# Editing a nanobody against an archaeal TRASH domain protein

The starting design was a 123-residue nanobody, modelled with all three of its binding loops (CDR1, CDR2 and CDR3) and part of its framework against a TRASH domain-containing protein from Archaea. The target sequence may represent just one domain of that protein.

Target: MKRNYDGCALCDATWGDYWREVEGERMFFCCSICADAFENMVKRVKKETGWGKIDSISIEGNYSRGRDCVATNGKEKVEFFFRHEDGIITEFRVKNQGTKPVP

Starting design: QVQLQESGGGLVQAGGSLRLSCTTSGLTSNILELSWFRQAPGEEREFVGAINAFNGKTDYADSVKGRFTISRDNAKNTFYLQMNSLKTEDTAVYYCAAPVRHRDGGGRFKRYWGQGTQVTVSS

Backbone model:
């Protein structure tokens, strides 16, 4: 599972030194709030899709409006939207689910 | 421990322009993003746009895309909302807001709000 290498996997902040293992990968987060939000988002994706693993997630948007995301598992993709407060998911909507996009 | 103060609101004719400012003070280095919201009478507060504090990426509500632009002046700790091609439906109290990481580190984001500035667009 991959995210932008230039900062926190969720908010892009370059400060902090908070690491978590997510889906078997060690990921950088600026703080526990972003780490909790990301982990809870991953759990929610798995619950909604029935997937056993997630290969990658791309994240757009921001804290204030919420985030528009695409996750893939090697065969399928899901587009979804989520928000969080203090790491707790407050909105989660599946927008589309389909076949994996061609590389 | 962050203070936000909007300014620059007023009365403007439809089709005109107005620039709002949001001056920040306090623990401003911990600001995650700066966003603008608006609220018209009898309506809920509506997202207008945001700028990422780390990479400057902007995002806008569809109703204002192409007409509104968010920018910042790091030297002045000030963010701007440039509003062009104003319409009567843009009439609202405009608020700036900033989620800030709490000074205790790993705890909570606290969202700070300005007091608001009135923008009135007359036909």
């Amino acid at each position: 599972m991959k995210r932008n290498y230039d900062g926190c996997a969720l908010c892009d902040a370059t400060w902090g030194d908070y690491w978590r293992e997510v889906e078997g990968e060690r990921m950088f987060f600026c703080c526990s709030i972003c780490a909790d939000a990301f982990e809870n988002m991953v759990k929610r994706v798995k619950k909604e899709t029935g997937w056993g693993k997630i290969d990658s997630i791309s994240i757009e948007g921001n804290y204030s409006r919420g985030r528009d995301c695409v996750a893939t598992n090697g065969k399928e993709k899901v587009e979804f939207f989520f928000r969080h407060e203090d790491g707790i998911i407050t909105e989660f909507r599946v927008k589309n689910q389909g076949t994996k996009p061609v590389p | 421990q962050v203070q936000l103060q909007e300014s620059g609101g007023g009365l403007v004719q439809a089709g005109g322009s107005l620039r709002l400012s949001c001056t920040t003070s306090g623990l401003t280095s911990n600001i995650l993003e700066l966003s603008w919201f608006r609220q018209a009478p009898g309506e809920e507060r509506e997202f207008v746009g945001a700028i990422n504090a780390f990479n400057g990426k902007t995002d806008y509500a569809d109703s204002v895309k192409g007409r509104f632009t968010i920018s910042r002046d790091n030297a002045k700790n000030t963010f701007y909302l440039q509003m062009n091609s104003l319409k009567t439906e843009d009439t609202a109290v405009y608020y700036c807001a900033a989620p800030v990481r709490h000074r205790d580190g790993g705890g909570r984001f606290k969202r700070y709000w300005g007091q608001g500035t009135q923008v009135t667009v007359s036909s």

Residues are numbered sequentially along each chain, not by an antibody scheme. All structures and effects on binding are a model's predictions, plausible but unmeasured.

The binder's E33, S35, F37, F47 and D59 met the target loop running from N62 to R65. In CDR2, F54 and N55 lay near the target's D12, and K57 paired with its E60. The binder's L32 and R101 rested against the target's W15. From CDR3, P99, F109 and R111 surrounded the target's Y63, while R108 and F109 reached its D86.

## Trial 1: F109Y

F109Y, in CDR3, ranked worse than the starting design. The phenylalanine had nestled among the target's C31, I33, Y63 and H84, with a backbone hydrogen bond to D86. The variant could not be placed reliably, so its contacts are unknown. Tyrosine adds only a hydroxyl, which may have lacked room or a polar partner here.

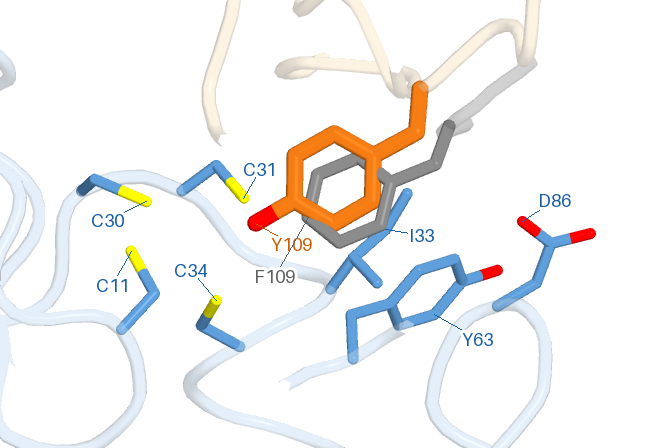
The F109Y site near C31, I33, Y63 and D86, with the old side chain in gray, the new one in orange and target residues in blue. In every panel, a dashed line is a polar contact in that particular model; a bond that most other predictions lack is treated as absent in the text.

## Trial 2: A50M

Computed binding went down with A50M. This CDR2 alanine had only grazed the target's N62, and the methionine variant had no dependable docking position. A long side chain may have crowded the target loop, since a light contact does not guarantee spare room.

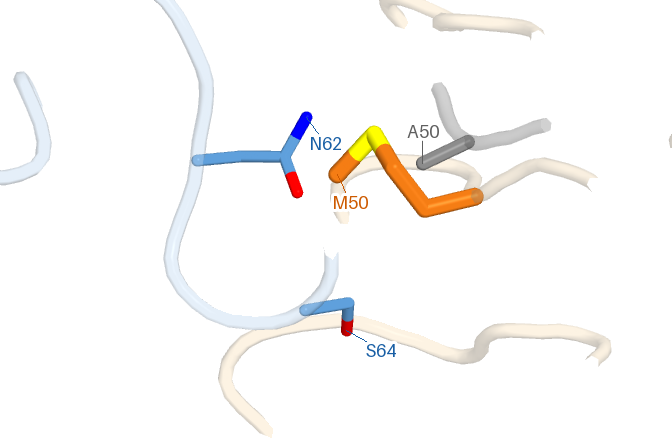
A50M beside the target's N62 and S64.

## Trial 3: E33N

E33N was predicted to destabilize the complex severely. The CDR1 glutamate had lain against the target's Y63 and S64, hydrogen bonding to the backbone of both and to the S64 side chain. How the variant would sit remained uncertain. Asparagine is shorter and uncharged, and presumably could not reproduce that network.

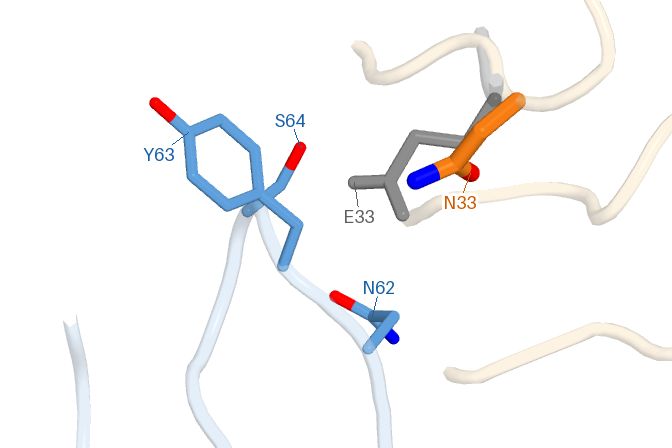
E33N, laid onto the earlier design's pose, with the target's N62, Y63 and S64.

## Trial 4: D59L

D59L came out far behind in the prediction. In CDR2, the aspartate had hydrogen bonded to the target's N62 and formed a salt bridge with R65. The model found no convincing arrangement for the variant. Leucine is branched like aspartate but can make neither polar interaction, which probably explains the loss.

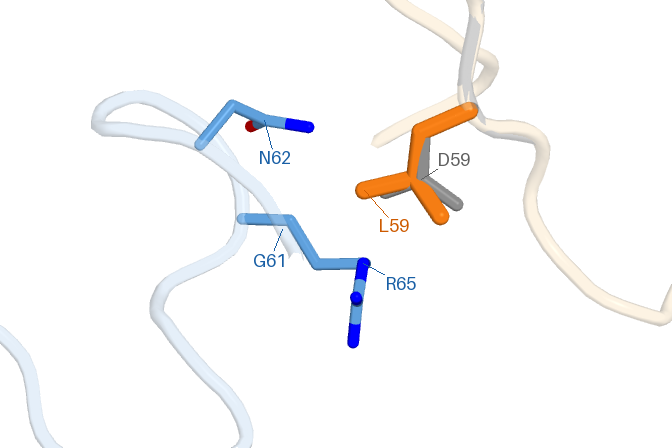
D59L, laid onto the earlier design's pose, with the target's G61, N62 and R65.

## Trial 5: F54L

F54L ranked worse. The CDR2 phenylalanine had covered the target's D12, A13 and W15, whereas the leucine variant's placement was unresolved. Leucine is still hydrophobic, so the breadth or flatness of the ring may have been what mattered.

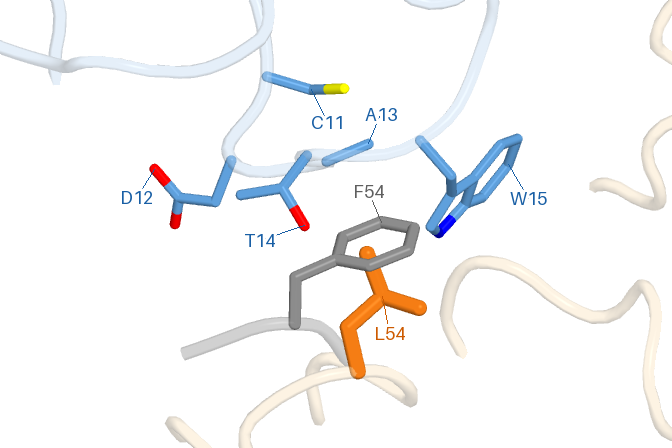
F54L near the target's D12, A13 and W15.

## Trial 6: F54V

F54V was predicted to be deleterious, and again the model did not settle on a binding arrangement. Valine is shorter still and would struggle to span the target from D12 to W15. Together, the substitutions suggested that this patch favors an aromatic ring over a smaller aliphatic group.

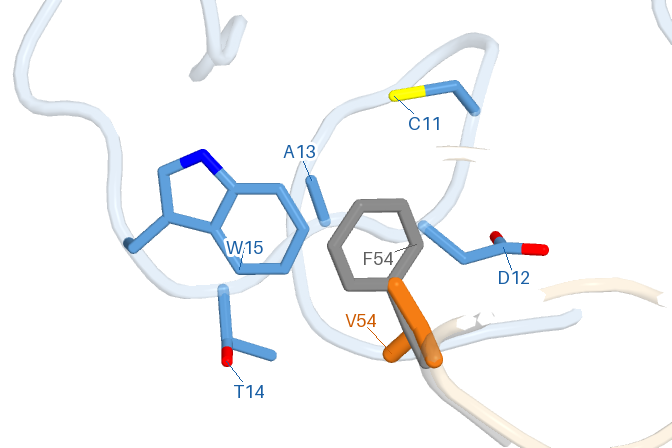
F54V alongside the target's C11 to W15.

## Trial 7: D59Y

Computed binding fell steeply with D59Y, and no trustworthy complex emerged. Tyrosine can hydrogen bond, but it is bulky and has no negative charge to offer the target's R65. As with leucine, the missing carboxylate was a likely cause.

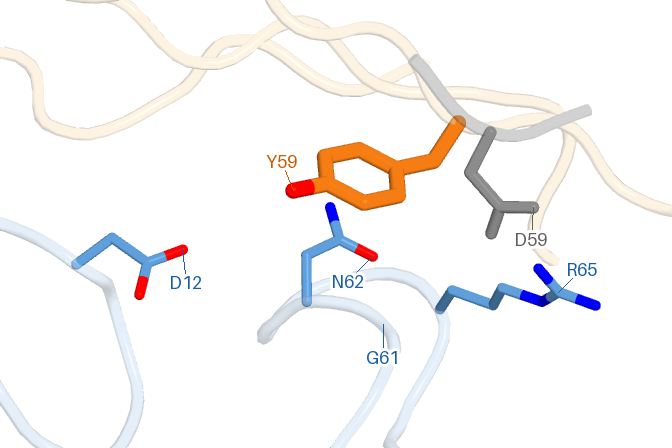
D59Y with the target's D12, G61, N62 and R65.

## Trial 8: G107E

G107E was predicted to stabilize the complex and became the running best. The CDR3 glycine had merely brushed the target's helical residues S32 and I33. Glutamate hydrogen bonded to both the backbone and side chain of S32 and rested against I33. A carboxylate is a good acceptor for backbone NH and hydroxyl groups, and the new bonds apparently outweighed the loss of packing between the binder's R108 and the target's D86.

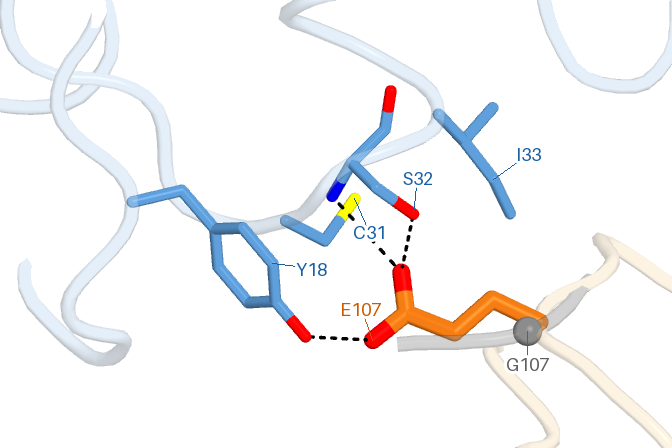
G107E near the target's Y18, C31, S32 and I33.

## Trial 9: R108S

R108S was predicted to be neutral and was not carried forward. With E107 beside it, this CDR3 arginine made only glancing contact with the target's I33 and D86, and serine did the same. The long, charged side chain seemed to contribute little in this design.

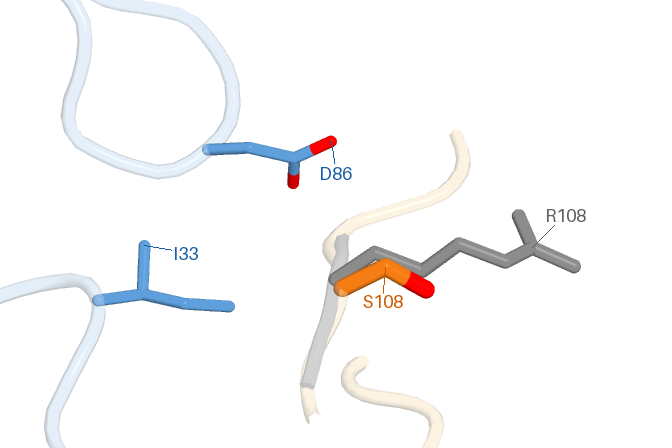
R108S with the target's I33 and D86.

## Trial 10: P99V

P99V came out ahead in the prediction and joined G107E in the running best. Both proline and valine at this CDR3 position lay against the target's Y63, so the contact changes were elsewhere. The binder's R111 gained a hydrogen bond to the target's S64 while S35 lost one, L32 shifted from the target's W15 to C11, and E33 stopped touching N62. Removing proline's backbone constraint may have let the loop settle better, though these exchanges do not clearly explain the gain.

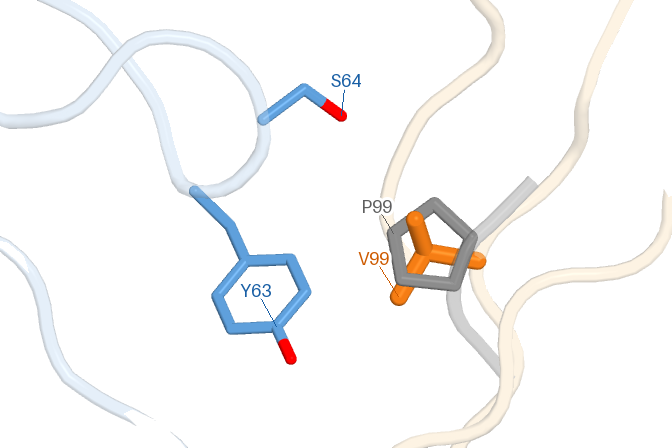
P99V beside the target's Y63 and S64.

## Trial 11: R108H

R108H ranked about level with the running best and was set aside. Histidine, like arginine, only skimmed the target's I33 and D86, although the binder's E33 regained contact with N62. Such different side chains faring alike suggested a tolerant position at this stage.

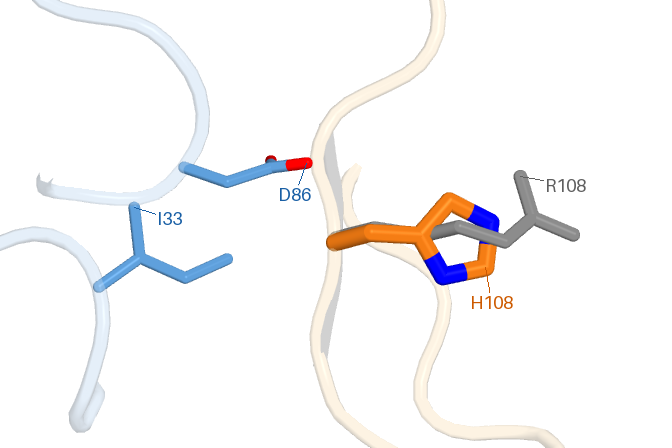
R108H near the target's I33 and D86.

## Trial 12: E107R

Computed binding went down with E107R. Arginine lost glutamate's hydrogen bonds to the target's S32 and its close fit against I33, making only faint contact with these and D86. The binder's E33 touched N62 again, without making up the difference. Arginine donates hydrogen bonds where glutamate accepts them, so the gain from G107E probably depended on the carboxylate more than on length.

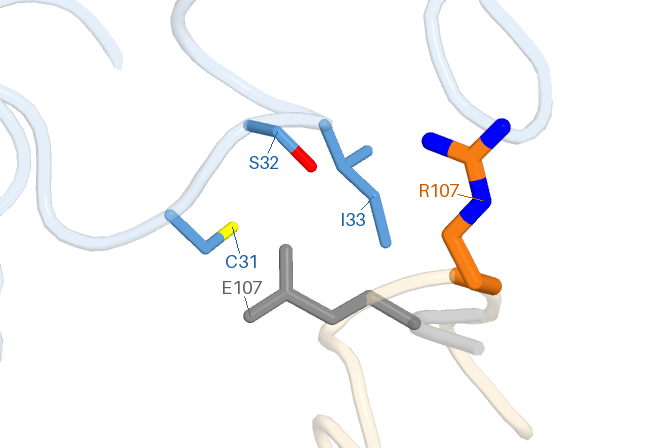
E107R with the target's C31, S32 and I33.

## Trial 13: K110Y

K110Y was predicted to be beneficial and was added to the running best. Neither lysine nor tyrosine at this CDR3 position touched the target consistently. However, the binder's R108 now formed a salt bridge with the target's D86, E33 lay against N62, and L32 returned from C11 to W15. The effect was presumably indirect, perhaps through the shape of CDR3 or the removal of a positive charge from an arginine-rich loop.

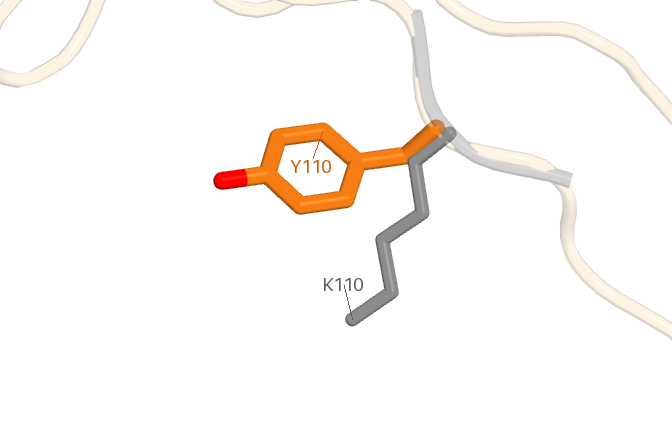
The K110Y site, with no target residue close enough to be drawn.

## Trial 14: E33L

E33L ranked far worse than the running best. Leucine lay against the target's N62, Y63 and S64 but made none of glutamate's hydrogen bonds. The binder's S35 recovered its bond to S64, while R111 lost its own and L32 left W15. Filling the space was evidently insufficient, probably because the loop's backbone was left without its polar partner.

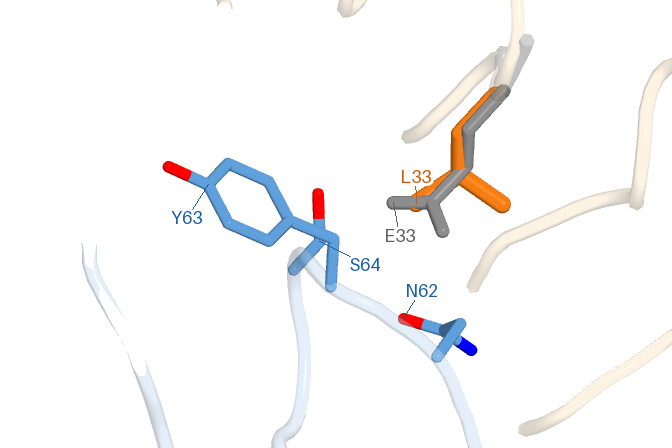
E33L with the target's N62, Y63 and S64.

## Trial 15: E33H

With E33H, computed binding dropped sharply. Histidine lay against the target's Y63 and S64 and kept a hydrogen bond to S64, but lost the bonds to their backbone. Taken with asparagine and leucine, this pointed to a need for glutamate's reach and carboxylate, beyond polarity or bulk alone.

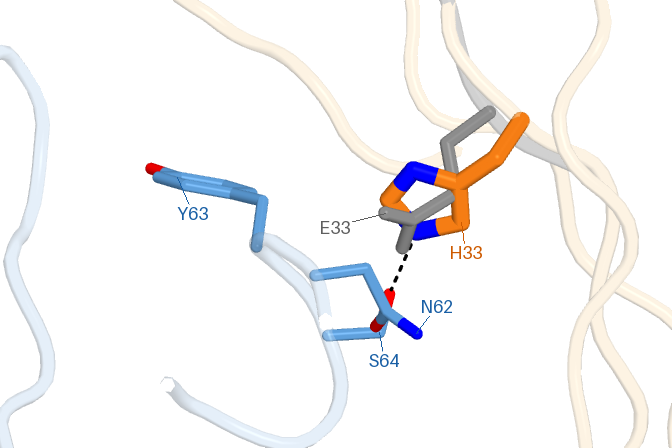
E33H beside the target's N62, Y63 and S64.

## Trial 16: L32I

L32I came out behind in the prediction. The CDR1 leucine had leaned on the target's W15, whereas isoleucine made no lasting target contact, and added packing between the binder's R108 and the target's D86 did not compensate. Isoleucine branches closer to the backbone, which may have kept it from reaching the tryptophan.

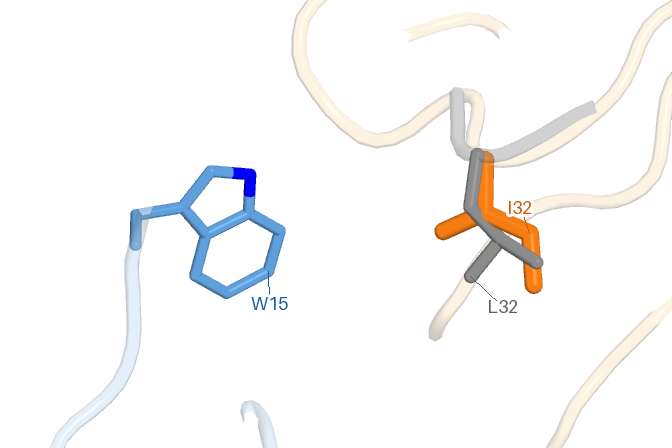
L32I near the target's W15.

## Trial 17: F109P

F109P was predicted to destabilize the complex greatly. Phenylalanine had fitted among the target's C31, I33, C34, Y63 and H84, but proline only brushed I33 and Y63 and lost the backbone hydrogen bond to D86. The binder's R101 also lost a bond to the target's C30 backbone, although N52 gained one to D12 and R108 moved against D86. Proline probably left the pocket largely empty and may have distorted the loop.

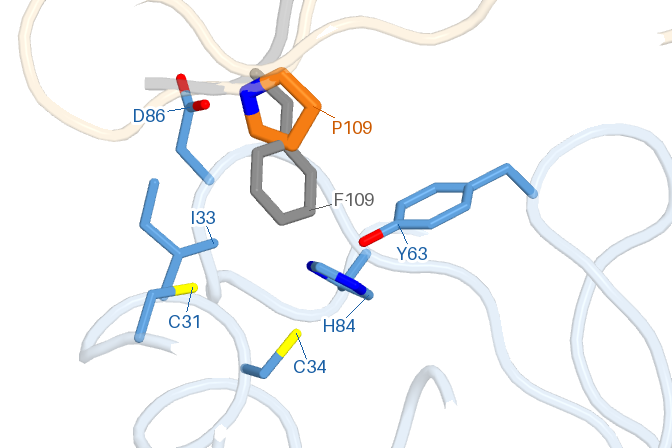
F109P among the target's C31, I33, C34, Y63, H84 and D86.

## Trial 18: D59N

D59N ranked far worse. Asparagine touched the target's G61 but lost both the hydrogen bond to N62 and the salt bridge to R65, and the binder's L32 slipped off W15. Because asparagine nearly matches aspartate in size and shape, this was the clearest sign that the negative charge mattered, consistent with the leucine and tyrosine results.

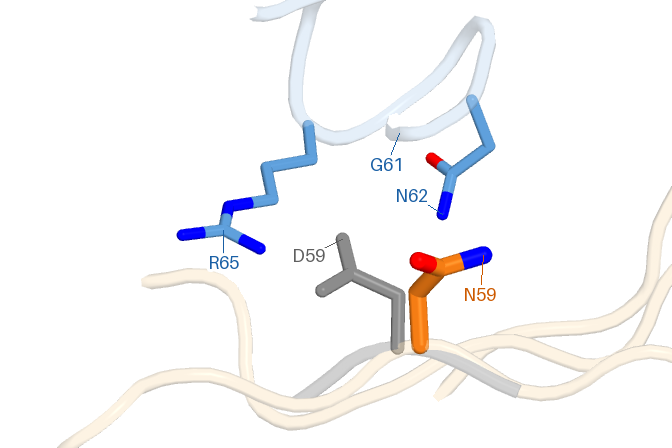
D59N with the target's G61, N62 and R65.

## Trial 19: N52K

N52K was predicted to be deleterious. The CDR2 asparagine had hydrogen bonded to the backbone of the target's C11, and lysine traded this for a salt bridge with D12. The binder's R108 gained packing with D86, but the pairings of F54 with W15, N55 with D12 and K57 with E60 all disappeared. The new salt bridge seemingly came at the cost of the surrounding CDR2 fit.

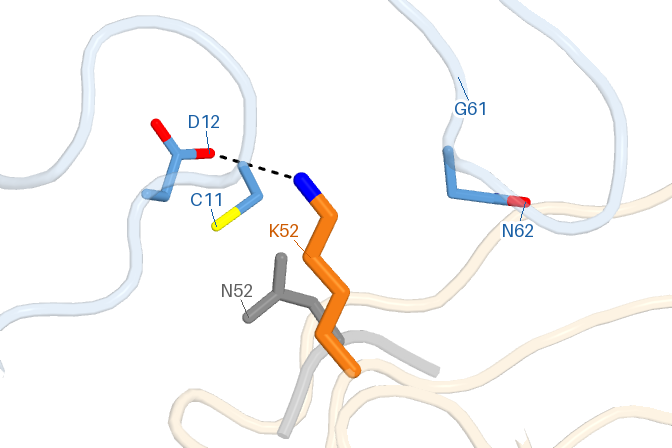
N52K near the target's C11, D12, G61 and N62.

## The final design

The overall best design carried G107E + P99V + K110Y, all in CDR3. It ranked far better than the start, and its interface was predicted with moderate confidence.

Final design: QVQLQESGGGLVQAGGSLRLSCTTSGLTSNILELSWFRQAPGEEREFVGAINAFNGKTDYADSVKGRFTISRDNAKNTFYLQMNSLKTEDTAVYYCAAVVRHRDGGERFYRYWGQGTQVTVSS

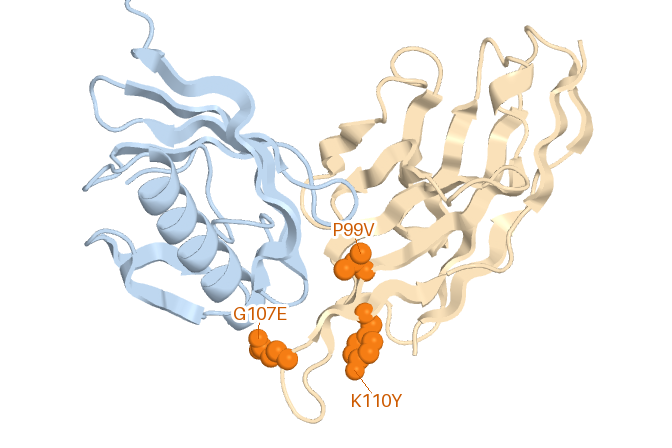
The whole final complex, with the target in pale blue, the binder in pale orange and the side chains changed by P99V, G107E and K110Y as orange spheres.

## What the predictions favor

The target's N62 to R65 loop favored acidic partners: glutamate at binder position 33 for the Y63 and S64 backbone, and aspartate at 59 for N62 and R65. Every uncharged replacement tried brought a large predicted loss. Another glutamate, at 107, suited the target's S32 better than glycine or arginine.

The nonpolar contacts appeared to depend on shape. The predictions favored phenylalanine at binder position 109, in the pocket around the target's I33 and Y63, and phenylalanine at 54 with leucine at 32 against its W15. Valine at 99 and tyrosine at 110 helped, probably indirectly. Position 108 tolerated serine and histidine, but only designs predating its salt bridge to D86 were used for those edits.

The predictions argue against removing the carboxylates, swapping F54 or L32 for the aliphatic alternatives tried, putting tyrosine or proline at 109, or placing methionine at 50. They also favor asparagine over lysine at 52, where a new salt bridge did not make up for the neighboring contacts lost.